Recognition of an archaeal zinc ribbon protein by a nanobody

A site built from strands, a helix and loops asks a binder to solve several chemical problems at once. Exposed backbone groups need hydrogen-bond partners, nonpolar side chains need cover, and charged groups need compensation for any water they lose. All three occur together on the target here, a zinc ribbon domain-containing protein from Archaea. Every structure and verdict on binding below is a computed prediction about the interface, untested by experiment.

The target sequence is: MAKANKKIKYEVLNIMAAIELKQEMDLKHISEVIKGAEYKPESFEGLIYRPPWSYAVVVLRKDGKAICTNVKSMEEVEKVFGGFIEELKRAGVLKERKTCPSCGAILEEEDLVCLECGYVFPPPK

The starting nanobody is: QVQLQESGGGLVQPGGSLRLSCTASESIFSLNAMGWYRQISGKERELVARIEIRSGSTDYSDSVKGRFTITRDNTKNTVYLQMNSLKRGDTAVYYCNAERLIFGFRAHIWGQGTQVTVSS

Residues are numbered sequentially along each chain, with no antibody numbering scheme. In the starting model, the binder's third complementarity-determining region (CDR3) runs alongside a target strand, with binder Arg106, His108 and framework Trp110 making backbone hydrogen bonds to target Glu20, Ala18 and Met16. Each mutant carries one edit and is compared with the parent sequence, meaning the best design up to that point.

The first mutant carries p.Arg106Lys in CDR3 and is strongly disfavored by the calculation. Besides its backbone bond, the binder's arginine forms a salt bridge with target Glu116. Lysine keeps the positive charge on a shorter side chain, yet the mutant cannot be placed reliably on the target. There are therefore no new contacts to explain so large a response to a conservative edit, and arginine stays.

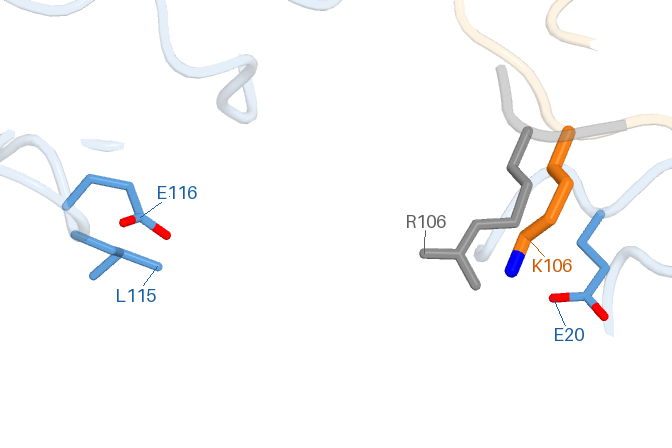
The p.Arg106Lys edit beside target Glu20, Leu115 and Glu116, with the old side chain in gray, the new one in orange and target residues in blue. Here and below, any dashes link polar atoms that lie close in one sampled model; only those that persist from model to model count as bonds in the text.

With p.Arg100Lys, earlier in CDR3, computed binding goes up. The arginine only grazes Met74 and Glu78 on the target helix, whereas the lysine forms a salt bridge with Glu78. Since the charge is unchanged, the gain probably comes from placing it better. Elsewhere, binder Leu31 takes up contact with target Met74 as binder Ile109 loses it, and binder Glu26 comes near the similarly charged target Glu75. This mutant becomes the parent sequence.

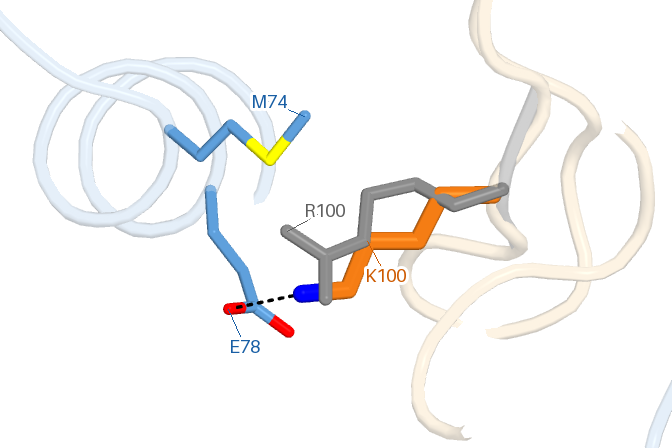
The p.Arg100Lys edit with target Met74 and Glu78.

The neighboring edit p.Leu101Phe leaves computed binding about level. The binder's leucine lies against target Cys103, Ala105 and Glu116, while the phenylalanine touches only Ala105. Binder Phe105 gains contact with target Arg97, binder Ile109 replaces Leu31 against target Met74, and binder Glu26 no longer lies close to target Glu75. These gains and losses may offset one another, and the edit is not kept.

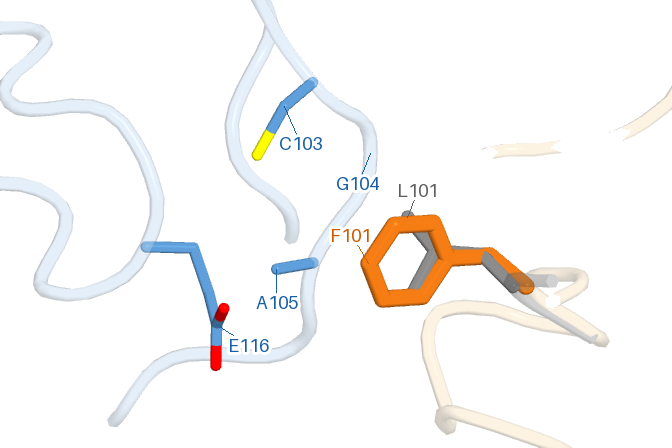
The p.Leu101Phe edit with target Cys103, Gly104, Ala105 and Glu116.

The mutant with p.Ile102Leu, also in CDR3, is expected to be a weaker binder. Isoleucine reaches both Ile19 on the target strand and Glu78 and Phe81 on the target helix, but leucine retains only Glu78. Moving the branch one carbon outward seems to spoil the fit between strand and helix, although size and polarity hardly change. Binder Phe103 gains contacts on the helix and binder His108 a hydrogen bond to target Glu20, while framework contacts with target Ser73 and Met74 disappear. Isoleucine is retained.

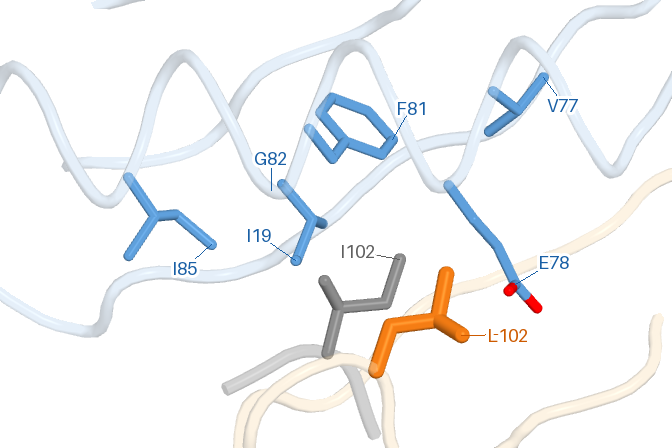
The p.Ile102Leu edit among target Ile19, Val77, Glu78, Phe81, Gly82 and Ile85.

For p.Gly104Phe, in the middle of CDR3, the predicted effect is strongly negative. The binder's glycine makes a backbone hydrogen bond with target Ile106, on a second stretch of strand, and the mutant yields no trustworthy model of the complex. A bulky ring may prevent the two backbones from approaching, so the parent sequence keeps glycine.

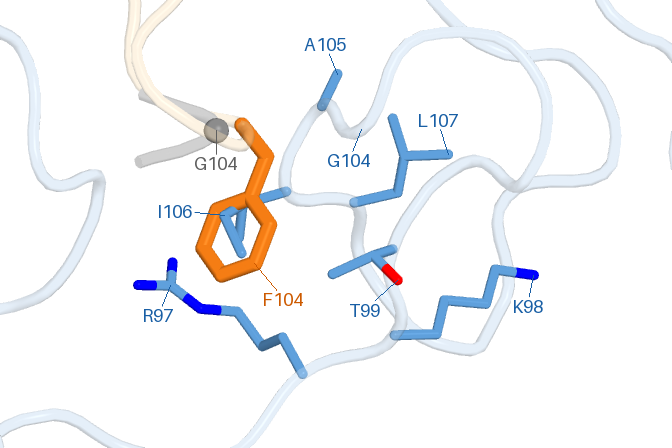
The p.Gly104Phe edit laid onto the parent's pose, near target Arg97, Lys98, Thr99 and Ile106.

A smaller edit at the same position, p.Gly104Ala, also sends computed binding sharply down and is discarded. Again no dependable complex emerges in which to look for the bond to target Ile106. Because a single methyl group is enough to do this, the position probably has no room for a side chain or needs backbone angles that only glycine readily adopts.

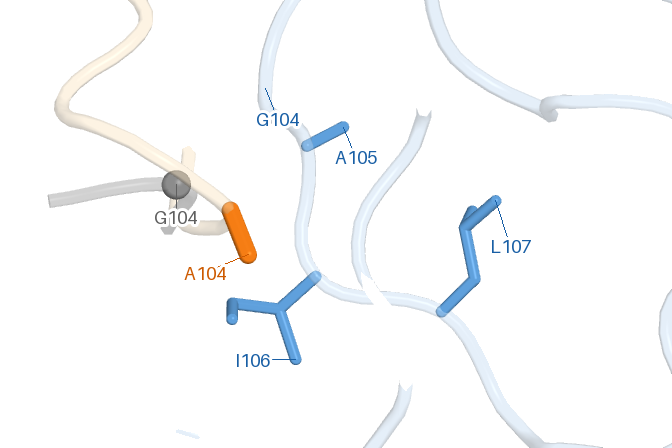
The p.Gly104Ala edit laid onto the parent's pose, beside target Gly104, Ala105, Ile106 and Leu107.

In CDR1, p.Glu26Tyr is favored by the calculation. The binder's glutamate rests on target Met74 but holds a negative charge near target Glu75. Tyrosine preserves the methionine contact and removes the like-charge pairing. Relief of repulsion is a likely reason for the gain, and an aromatic ring is also generally a good partner for methionine. Although binder Leu4 loses touch with target Met74, the edit joins Lys100 in the parent sequence.

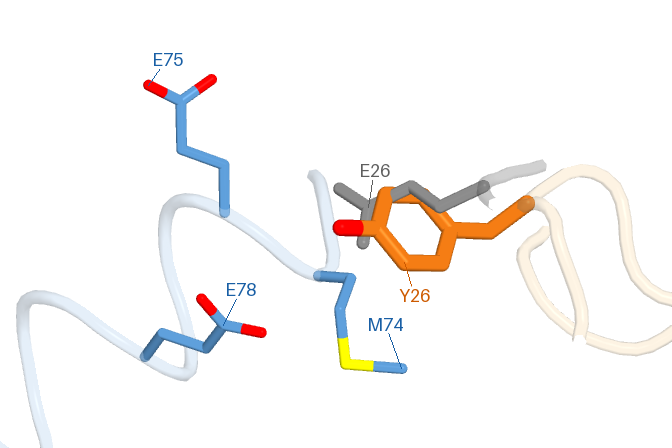
The p.Glu26Tyr edit with target Met74, Glu75 and Glu78.

On this new parent sequence, p.Arg106Lys is essentially neutral in the calculation. Lysine keeps both the backbone bond to target Glu20 and the salt bridge to target Glu116, while binder Leu101 loses its contact with that same Glu116. Either cation can evidently serve here, so the earlier result may reflect the different background or uncertainty in the prediction. Arginine remains.

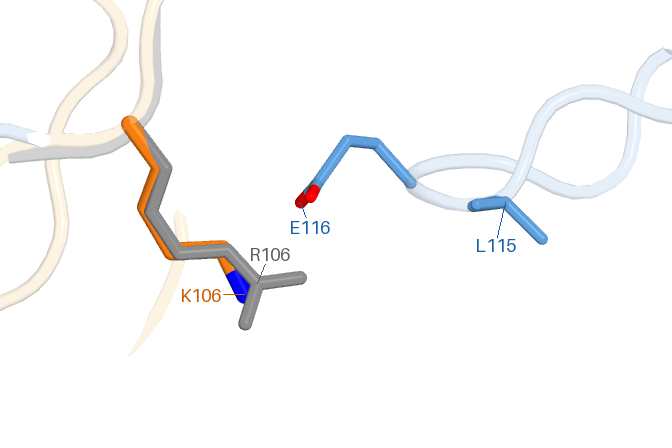
The p.Arg106Lys edit with target Leu115 and Glu116.

Computed binding goes down steeply with p.Ala107Asp, one residue further along CDR3. The binder's alanine sits against target Ile19, between two residues that pair with the target strand. The aspartate mutant has no convincing bound arrangement. A plausible cause is the cost of stripping water from a carboxylate and pressing it against a hydrocarbon side chain. The edit is dropped.

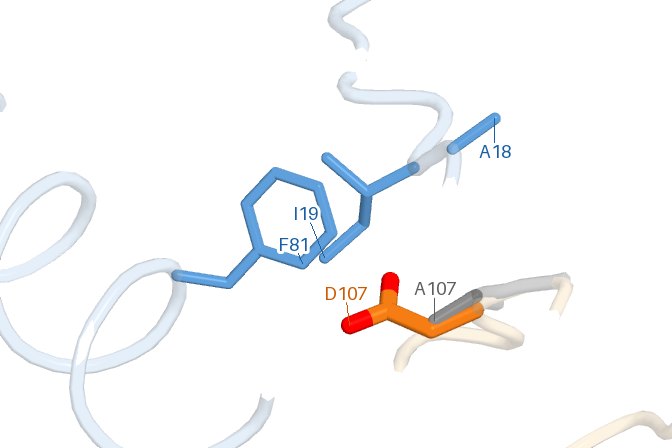
The p.Ala107Asp edit laid onto the parent's pose, with target Ala18, Ile19 and Phe81.

The CDR3 mutant p.Phe105Tyr is expected to bind about as well as the parent sequence. Both rings lie against target Ile19, Leu21, Ile85 and Ile106, a nonpolar cluster drawn from distant parts of the chain. The added hydroxyl appears to be accommodated without gaining a hydrogen bond to the target, and phenylalanine stays.

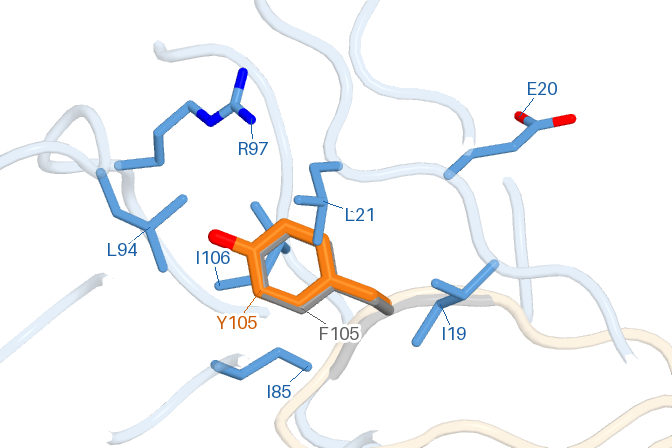
The p.Phe105Tyr edit among target Ile19, Leu21, Ile85, Leu94, Arg97 and Ile106.

At the same position, p.Phe105Ile is heavily disfavored by the calculation and is not adopted. Where phenylalanine spans the nonpolar cluster, isoleucine leaves the binder without a well-defined placement. Taken with the tyrosine result, this suggests that hydrophobicity alone is insufficient and that the site needs the reach and flat face of an aromatic ring.

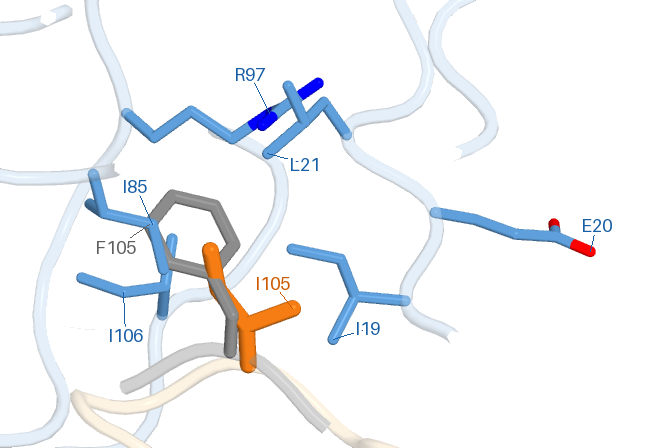
The p.Phe105Ile edit among target Ile19, Glu20, Leu21, Ile85, Arg97 and Ile106.

The predicted effect of p.Arg106Phe is negative. The backbone bond to target Glu20 survives, but the salt bridge to target Glu116 gives way to simple contact with the ring. Binder Leu4 regains target Met74 without making up the difference. Since lysine is tolerated in this same parent sequence, the missing positive charge is the likely cause, and arginine is kept.

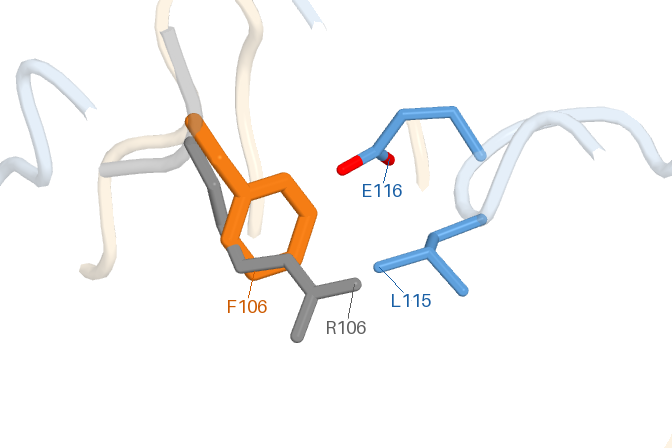
The p.Arg106Phe edit with target Leu115 and Glu116.

With p.Gly104Met, the nanobody is expected to be a much weaker binder. The parent's backbone bond to target Ile106 cannot be assessed in the mutant, whose placement is too uncertain. A flexible side chain thus fares like the ring and the methyl group, which supports a specific need for glycine. The parent sequence is unchanged.

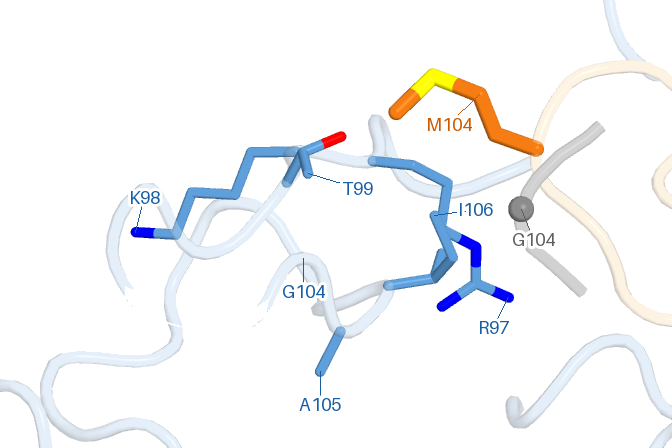
The p.Gly104Met edit near target Arg97, Lys98, Thr99 and Ile106.

Next to that glycine, p.Phe103Arg raises computed binding. The binder's phenylalanine lies on Gly82, Ile85 and Glu86 of the target helix. Arginine still covers the first two and forms a salt bridge with Glu86, so its hydrocarbon stem and charged tip appear to suit this mixed surface better. In addition, binder Phe105 reaches target Arg97, and binder Glu99 is no longer close to the like charge of target Glu116, both of which may contribute. The edit is carried forward.

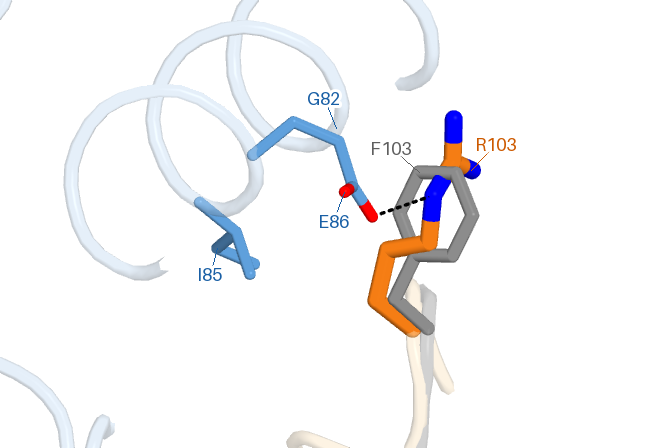
The p.Phe103Arg edit with target Gly82, Ile85 and Glu86.

With Arg103 now in the binder, p.Leu101Phe again has little predicted effect. The ring touches target Ala105 and Glu116 but lacks leucine's contact with target Cys103. The larger side chain seems to bring no advantage in either background, so leucine stays.

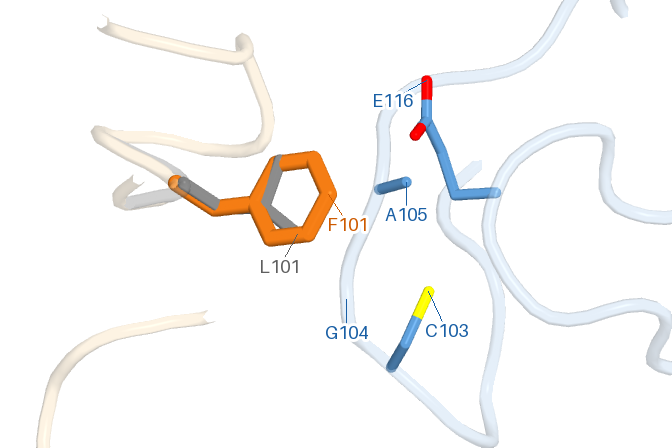
The p.Leu101Phe edit beside target Cys103, Gly104, Ala105 and Glu116.

Computed binding holds steady when p.Arg106Lys is made in this parent sequence. Lysine reproduces the backbone bond to target Glu20 and the salt bridge to target Glu116, consistent with the two cations being interchangeable in this background. Arginine is retained.

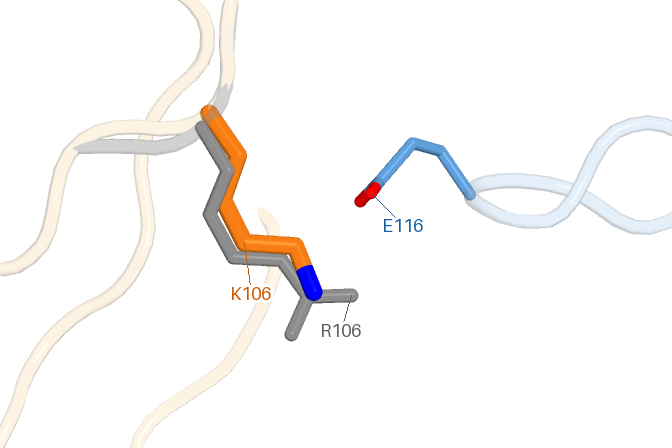
The p.Arg106Lys edit with target Glu116.

At the end of CDR3, p.Ile109Leu is neither favored nor disfavored by the calculation. In the current parent sequence the isoleucine touches target Met74, and leucine keeps that contact while adding target Met16. The extra contact brings no evident benefit, and the edit is not kept.

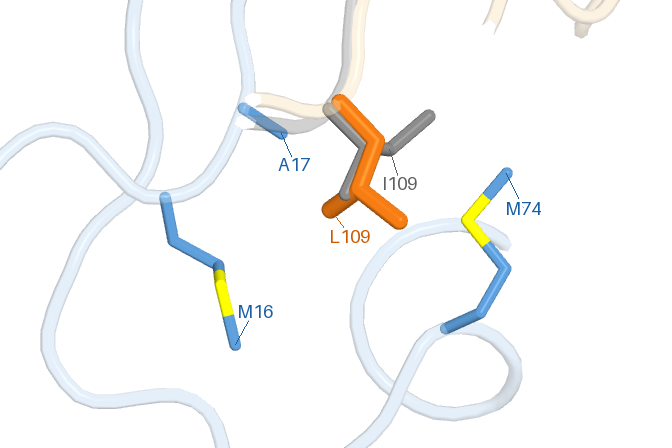
The p.Ile109Leu edit with target Met16, Ala17 and Met74.

The best design overall combines p.Glu26Tyr, p.Arg100Lys and p.Phe103Arg. It is expected to be a much stronger binder than the starting nanobody, although its interface is predicted with only moderate confidence.

Its sequence is: QVQLQESGGGLVQPGGSLRLSCTASYSIFSLNAMGWYRQISGKERELVARIEIRSGSTDYSDSVKGRFTITRDNTKNTVYLQMNSLKRGDTAVYYCNAEKLIRGFRAHIWGQGTQVTVSS

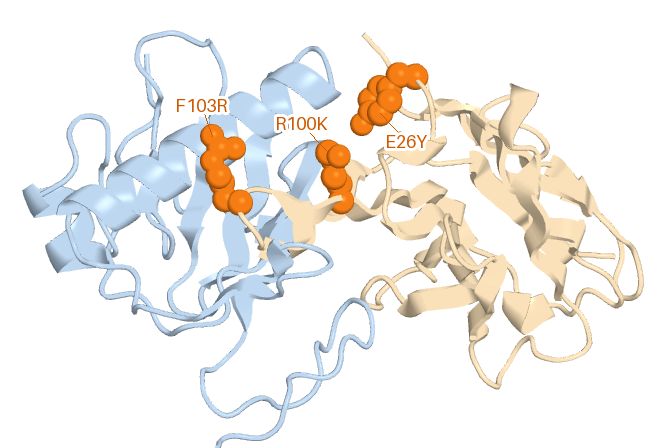
The whole final complex, with the target in pale blue, the binder in pale orange and the side chains that differ from the start as orange spheres.

Against this target, the predictions favor a binder that pairs its backbone with the target's strands, through positions 106, 108 and 110 on one stretch and glycine at 104 on the other. The nonpolar center is best served by binder Ile102 between strand and helix, an aromatic ring at 105 and alanine at 107. Around it, the predictions favor cations facing the target's glutamates: lysine at binder position 100 for Glu78, arginine at 103 for Glu86, and arginine at 106 for Glu116, where lysine is an equal substitute only in the improved backgrounds. Uncharged tyrosine at binder position 26 suits the surface at target Met74 and Glu75, while binder positions 101 and 109 tolerate the nonpolar replacements tried.

The features predicted to weaken a binder are a side chain at 104, a carboxylate at 107 or 26, replacement of the ring at 105 by isoleucine, and replacement of the cation at 106 by phenylalanine. Even the exchange of isoleucine for leucine, neutral at 109, is disfavored by the calculation at 102, where side-chain shape appears to matter more.